Interviewer: The target is a bacterial serpin, proteinase inhibitor I4: MKKECVAAILWLLLVGSTGQAADDLQAFPPAGAGMVRFVLPLPEQDDESAFKLELIVGKTVRIDAQNNYFFGGKIEEEVVHDLGTTLYRVSTIGPMAGTIMAVDANTPKVDRFITLGGGPYFIRYNSRLPVVIYVPEGASVRYRLWSAGPEIQVVGEG

The starting design is a 92-residue minibinder: DEEEEILEEAFEQFDKLKKELKKKKLFEDDEEIDDFFKELRKEFKKEFYKFKRKAEERRRRGEDDDDILRDLRRMTFRIYNDDGVIGEVPVR

How does it sit?

Designer: Every structure and outcome here is computed, not measured. The binder's second helix lays Phe36, Glu39, Leu40 and Glu43 against target Phe70. Its first strand pairs, backbone to backbone, with target Met96, Gly98 and Ile100.

Interviewer: Each trial alters the working design, the best binder so far. The first puts methionine in place of Glu32, glutamate in place of Asp35 and glutamate in place of Ile86. The originals respectively hydrogen-bond to target Thr92, salt-bridge to target Lys74 and touch target Pro95. Gain, loss or neutral?

Designer: A predicted loss. Met32 rests against target Thr92, Glu35 only grazes target Lys74, and Glu86 has no steady partner. Leaving that lysine without a salt bridge may contribute.

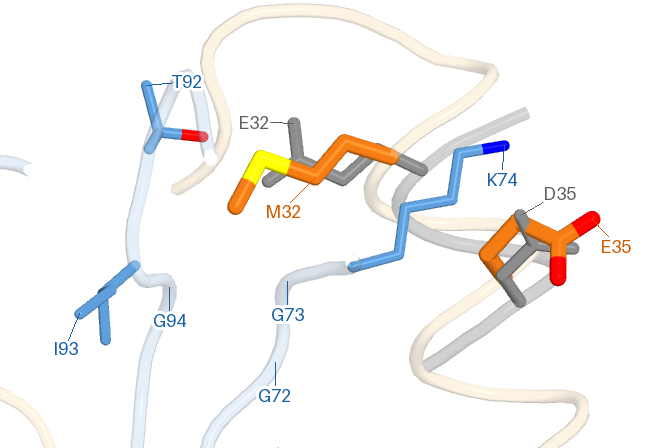
Methionine in place of Glu32 and glutamate in place of Asp35 near target Lys74 and Thr92, with old side chains gray, new ones orange and target residues blue. Here and below, any dashes link polar atoms that lie close in one sampled model; some don't hold up in repeat predictions, and the text doesn't count them.

Interviewer: Next, proline in place of Glu28, which touches target Thr92, and aspartate in place of Glu39, which touches target Phe70 and Gly117 and hydrogen-bonds to target Gly118. Does the complex tighten or loosen?

Designer: Neither; modelled binding is about the same. The packing survives, while the hydrogen bonds to target Gly118 and from binder Glu32 disappear, suggesting neither is essential.

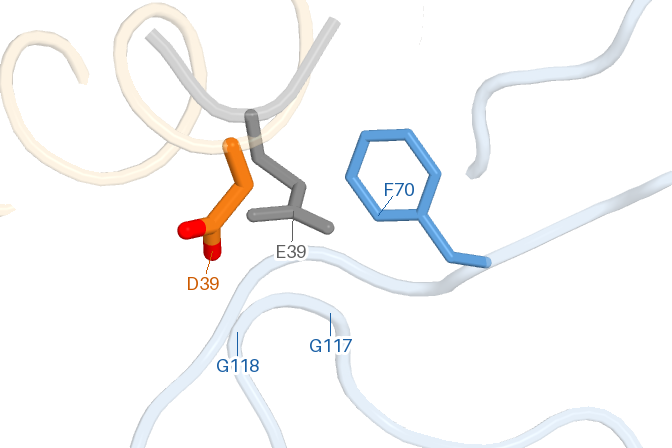
Aspartate in place of Glu39, beside target Phe70, Gly117 and Gly118.

Interviewer: Now methionine in place of Phe36, isoleucine in place of Arg74 and arginine in place of Met75. Only Phe36 has steady contacts, with target Phe70, Gly72, Pro95 and Ala97. The net effect?

Designer: A large predicted loss, with no reliable placement of the binder. Removing the aromatic ring is a plausible cause, though it isn't isolated.

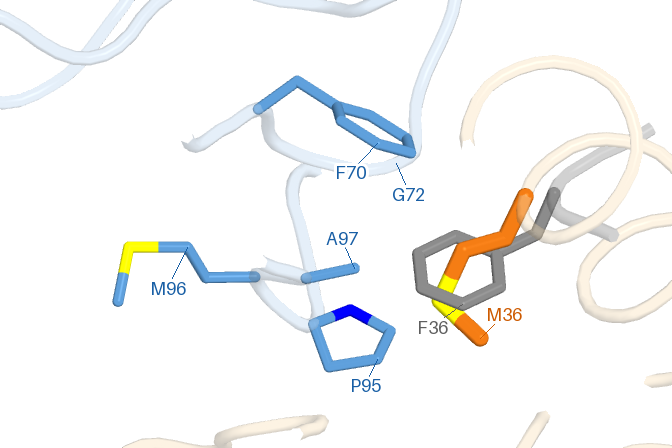
Methionine in place of Phe36, among target Phe70, Gly72, Pro95 and Ala97.

Interviewer: How does engagement change with phenylalanine in place of both Leu40, which touches target Phe70, and Tyr80, which touches target Tyr69 and Met96?

Designer: It is predicted to weaken. Phe40 adds target Ala97 and Phe80 adds target Ile100, while binder Glu39 leaves target Gly117. These contacts don't readily explain the decline.

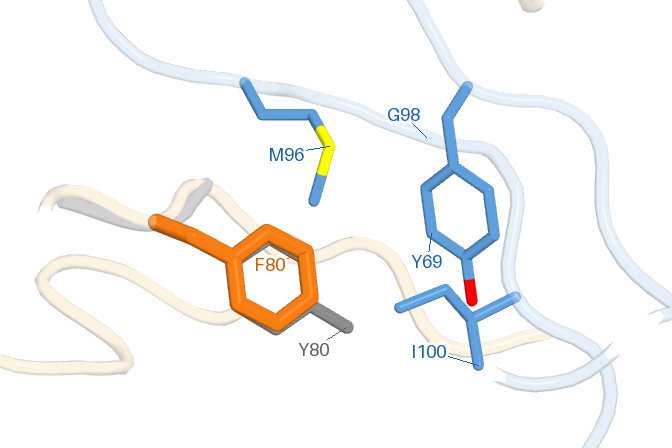
Phenylalanine in place of Tyr80, near target Tyr69, Met96 and Ile100.

Interviewer: Take tyrosine in place of Phe27 and leucine in place of Ile86. Both originals lean on target Pro95. Gain, loss or neutral?

Designer: A computed loss. Tyr27 keeps that contact, but Leu86 hardly reaches. Packing grows at target Ile100 and recedes at target Thr92 and Gly117, perhaps reflecting a less favorable seating.

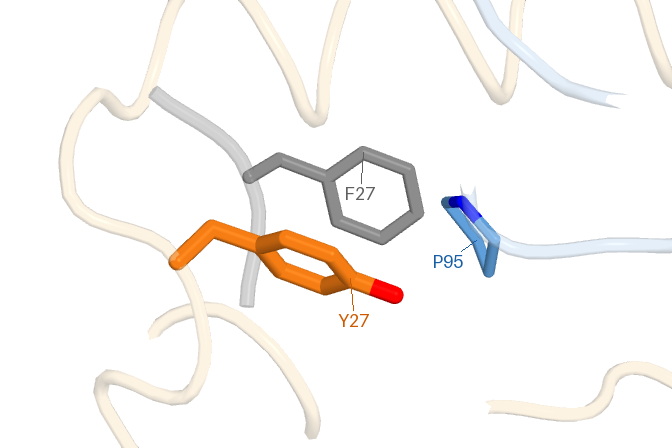
Tyrosine in place of Phe27, beside target Pro95.

Interviewer: Next come phenylalanine in place of Leu40, lysine in place of Glu43 and glutamate in place of Ile79. The first two originals touch target Phe70; Ile79 skims target Pro95, Met96 and Ala97. Tighter or looser?

Designer: Far looser in the model, with no dependable arrangement. A charge at hydrophobic position 79, or crowding around target Phe70, could be responsible.

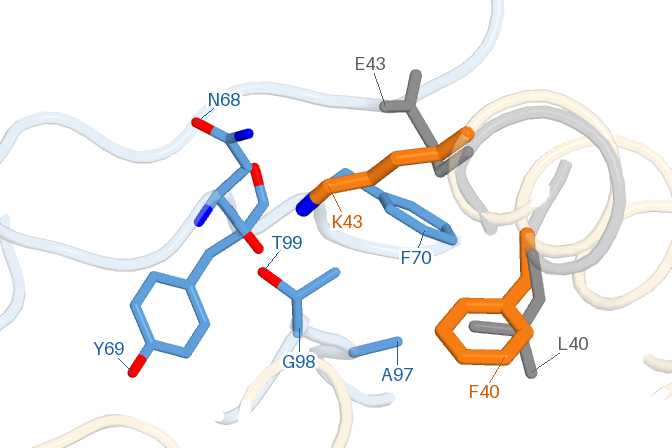
Phenylalanine in place of Leu40 and lysine in place of Glu43, laid onto the earlier design's pose near target Asn68, Phe70 and Ala97.

Interviewer: What is the net effect of leucine in place of Phe36, isoleucine in place of Arg74 and phenylalanine in place of Ile79? Of these, only Phe36 packs firmly, around target Phe70 and Pro95.

Designer: A large predicted loss, and the binder's position becomes uncertain. Leucine may be a poor substitute for a flat ring, though the other replacements could also matter.

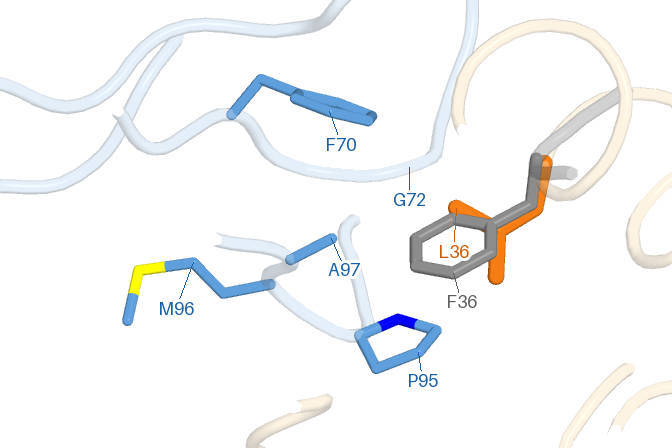
Leucine in place of Phe36, among target Phe70, Pro95 and Ala97.

Interviewer: Consider lysine in place of Glu39, which contacts target Phe70, Gly117 and Gly118, with histidine in place of Tyr80, which rests on target Tyr69 and Met96. How does engagement respond?

Designer: It weakens in the prediction. Lys39 keeps target Gly117 and hydrogen-bonds to target Gly73's backbone, while His80 keeps target Met96. Reduced packing against target Phe70 and Tyr69 may contribute.

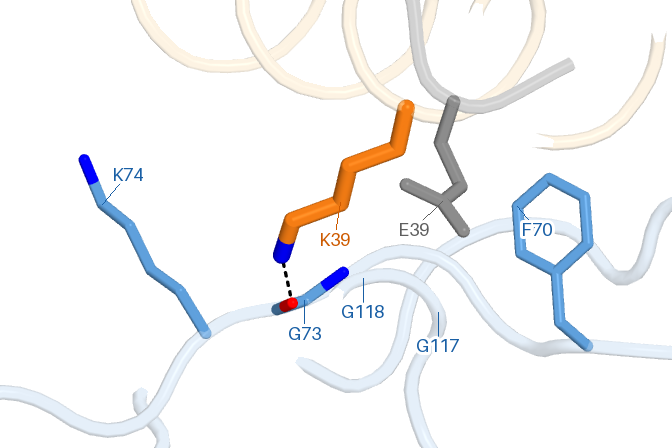
Lysine in place of Glu39, near target Phe70, Gly73 and Gly117.

Interviewer: Now asparagine in place of Asp35, threonine in place of Phe36 and asparagine in place of Arg78. The originals' partners include target Lys74, Phe70 and Ile100, respectively. Gain, loss or neutral?

Designer: A large computed loss, leaving no trustworthy pose. These polar side chains probably sacrifice both the salt bridge and substantial packing.

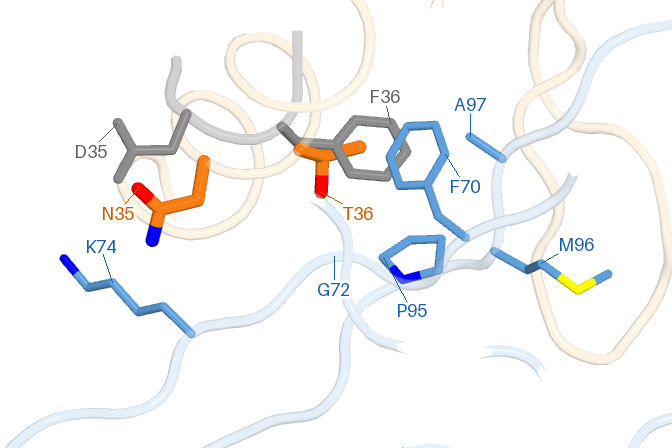
Threonine in place of Phe36 and asparagine in place of Asp35, near target Phe70, Lys74 and Pro95.

Interviewer: Then aspartate in place of Glu32, which hydrogen-bonds to target Thr92, and leucine in place of Phe77, which lies against target Gly98 and Thr99. Tighter or looser?

Designer: The modelled complex tightens, and both replacements enter the working design. Asp32 forms a salt bridge with target Lys74. Leu77 makes only faint contact, but binder Phe44 and Met75 now reach target Thr99. The charge pair, the repacking or both may help.

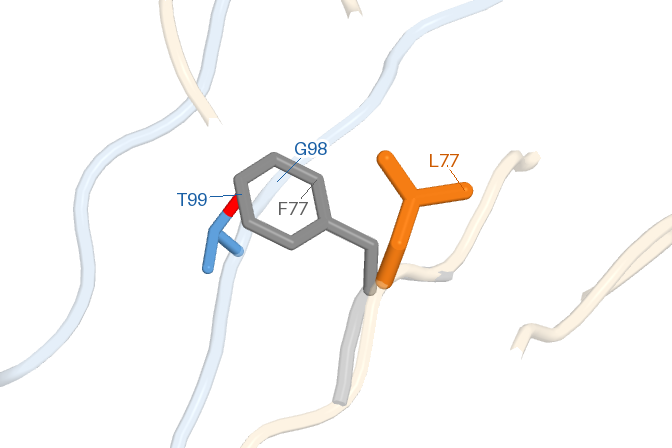
Leucine in place of Phe77, beside target Gly98 and Thr99.

Interviewer: What is the net effect of aspartate in place of Phe36 and isoleucine in place of Leu40, where both originals press against target Phe70?

Designer: A large predicted loss. Ile40 keeps target Phe70 and adds target Ala97, but Asp36 retains only target Pro95. A short, charged side chain probably suits this nonpolar patch poorly.

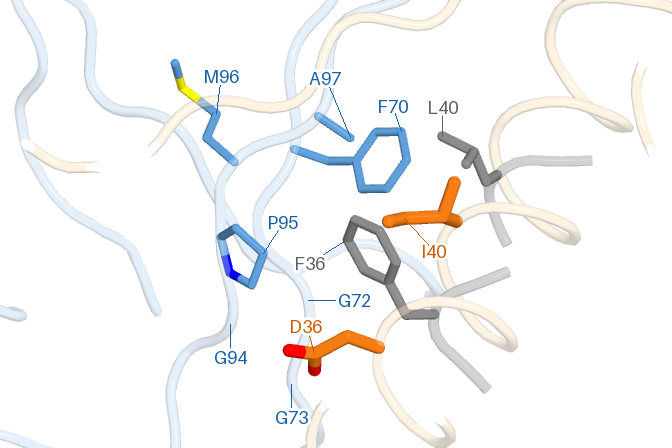
Aspartate in place of Phe36 and isoleucine in place of Leu40, near target Phe70, Pro95 and Ala97.

Interviewer: On the strand, take isoleucine in place of Arg78, phenylalanine in place of Ile79 and leucine in place of Tyr80. That stretch bonds to target Gly98 and Met96 and touches target Ile100, Pro95 and Tyr69. What happens to engagement?

Designer: Predicted engagement weakens sharply, and no convincing pose emerges. Reshaping three consecutive side chains may disturb the strand pairing.

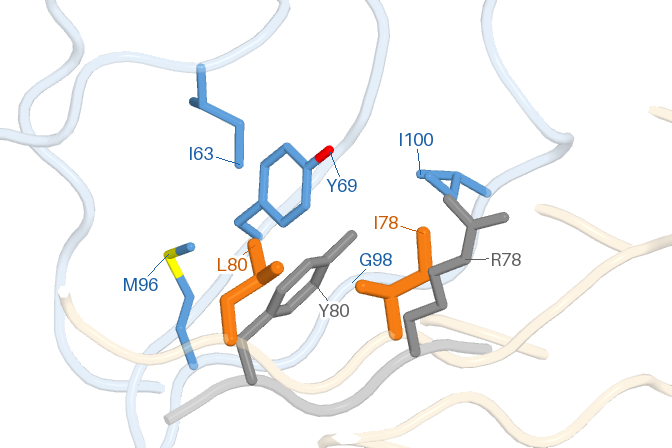
Isoleucine in place of Arg78 and leucine in place of Tyr80, near target Tyr69, Met96 and Ile100.

Interviewer: Next, aspartate in place of Glu28, methionine in place of Leu40 and isoleucine in place of Arg74. Leu40 sits on target Phe70; the others brush target Thr92 and Ile100. Gain, loss or neutral?

Designer: A predicted loss. Met40 adds target Ala97, while Asp28 and Ile74 stay marginal. The contacts offer no clear reason.

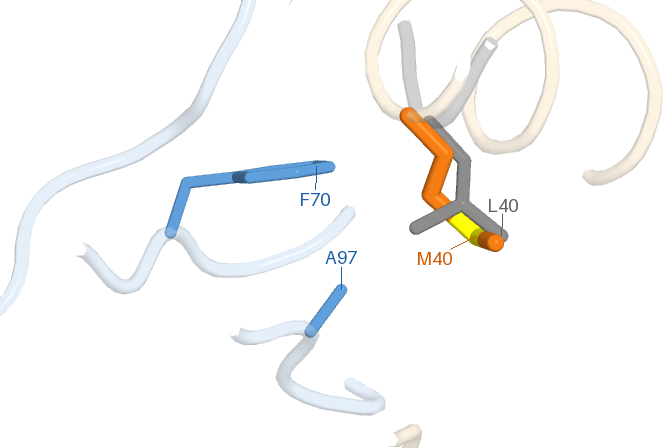
Methionine in place of Leu40, beside target Phe70 and Ala97.

Interviewer: Now arginine in place of Thr76, glutamate in place of Tyr80 and aspartate in place of Asn81. Thr76 pairs with target Ile100, Tyr80 pairs with target Met96 and touches target Tyr69, and Asn81 lacks a steady partner. Tighter or looser?

Designer: Neither; computed binding stays about level, so the working design stands. The ring's packing goes, Asp81 grazes target Pro95, and binder Ile86 settles against that proline. Both backbone pairings persist, which may explain the tolerance.

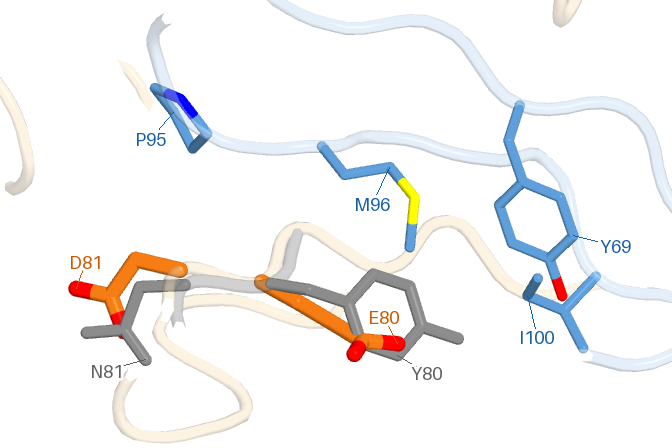
Glutamate in place of Tyr80 and aspartate in place of Asn81, near target Tyr69, Pro95 and Met96.

Interviewer: And the net effect of threonine in place of Asp71, which skims target Met101, with phenylalanine in place of Tyr80, the neighbor of target Tyr69 and Met96?

Designer: A large predicted loss. Both positions keep their contacts; binder Met75 leaves target Thr99, and binder Thr76 gains a hydrogen bond to target Ile100. Such modest shifts don't account for the drop.

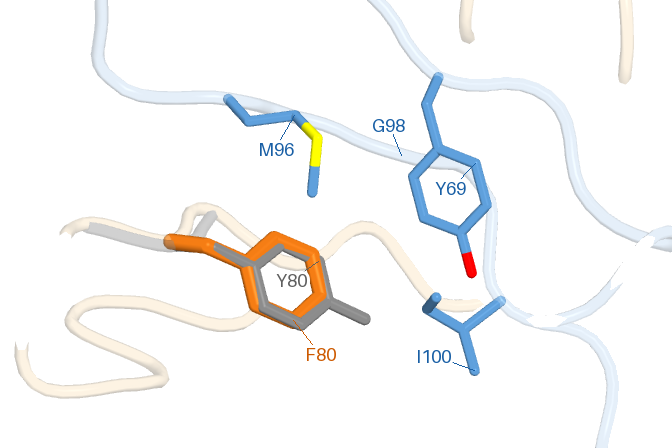
Phenylalanine in place of Tyr80, beside target Tyr69 and Met96.

Interviewer: Consider arginine in place of Asp35, leucine in place of Arg74 and arginine in place of Thr76. Asp35 salt-bridges to target Lys74, Arg74 brushes target Ile100, and Thr76 pairs with that residue's backbone. How does engagement change?

Designer: It strengthens in the model, and all three are carried forward. Arg35 lies against target Lys74 despite their like charges, Leu74 remains peripheral, Arg76 keeps the pairing, and binder Leu40 gains target Ala97. Binder Asp32 may offset the repulsion, but the source of the gain is unclear.

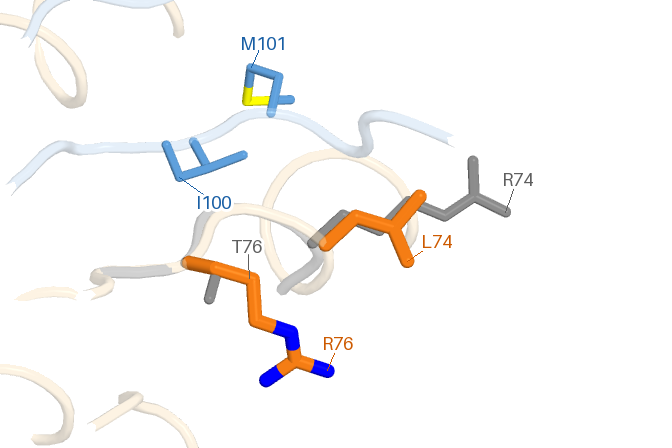
Arginine in place of Thr76 and leucine in place of Arg74, near target Ile100 and Met101.

Interviewer: Take valine in place of Leu40, which touches target Phe70 and Ala97, and arginine in place of Glu43, which touches target Phe70. Gain, loss or neutral?

Designer: A predicted gain, and both join the working design. Each still touches target Phe70, though Val40 gives up target Ala97. Arg43 adds hydrogen bonds to target Asn68 and the backbone of target Tyr69. Arginine's reach and hydrogen-bond donors plausibly help, and the smaller valine may make room.

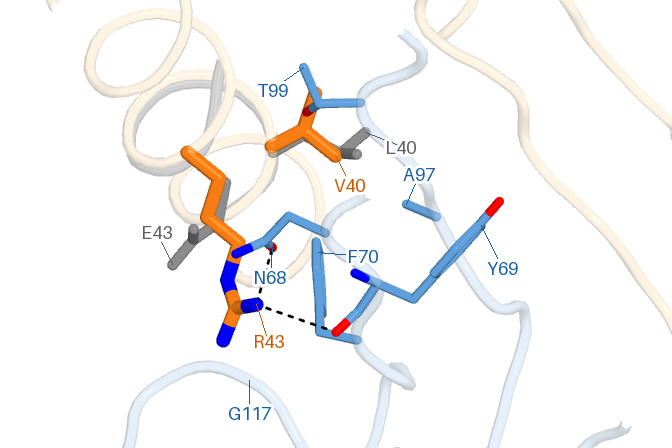
Arginine in place of Glu43 and valine in place of Leu40, near target Asn68, Tyr69 and Phe70.

Interviewer: Which design is best overall?

Designer: That one, predicted to bind far better than the start. It carries Asp32, Arg35, Val40, Arg43, Leu74, Arg76 and Leu77: DEEEEILEEAFEQFDKLKKELKKKKLFEDDEDIDRFFKEVRKRFKKEFYKFKRKAEERRRRGEDDDDILRDLRLMRLRIYNDDGVIGEVPVR

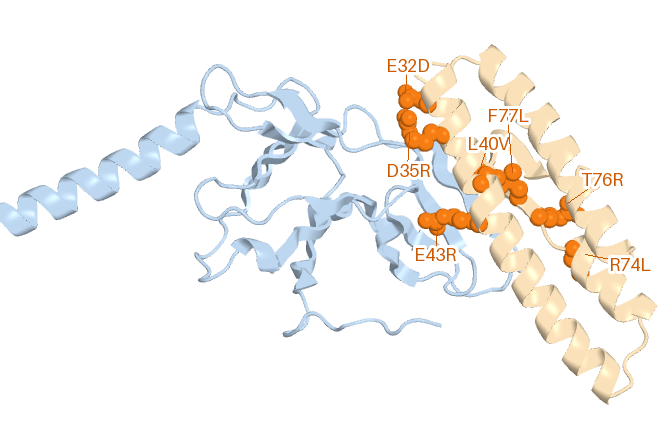
The whole final complex, with the target pale blue, the binder pale orange and side chains that differ from the start as orange spheres.

Interviewer: What does this target want from a binder?

Designer: Replacements come in groups, so individual preferences are inferences. On the binder's helix, the predictions favor phenylalanine at 36 between target Phe70 and Pro95, a compact hydrophobic residue at 40, a long hydrogen-bond donor such as arginine at 43, and a short acid at 32 facing target Lys74. Binder Phe27, Phe44 and Phe51 add aromatic packing at the edges.

On the strand, they favor backbone pairing through binder positions 76, 78 and 80, keeping Arg78 and Ile79. Tyrosine is the safest choice at 80, although one glutamate variant holds level.

They argue against replacing Phe36 or Ile79, since every variant doing so fares far worse, and against phenylalanine or methionine at 40 and phenylalanine at 80. Extra contacts alone do not ensure better predicted binding.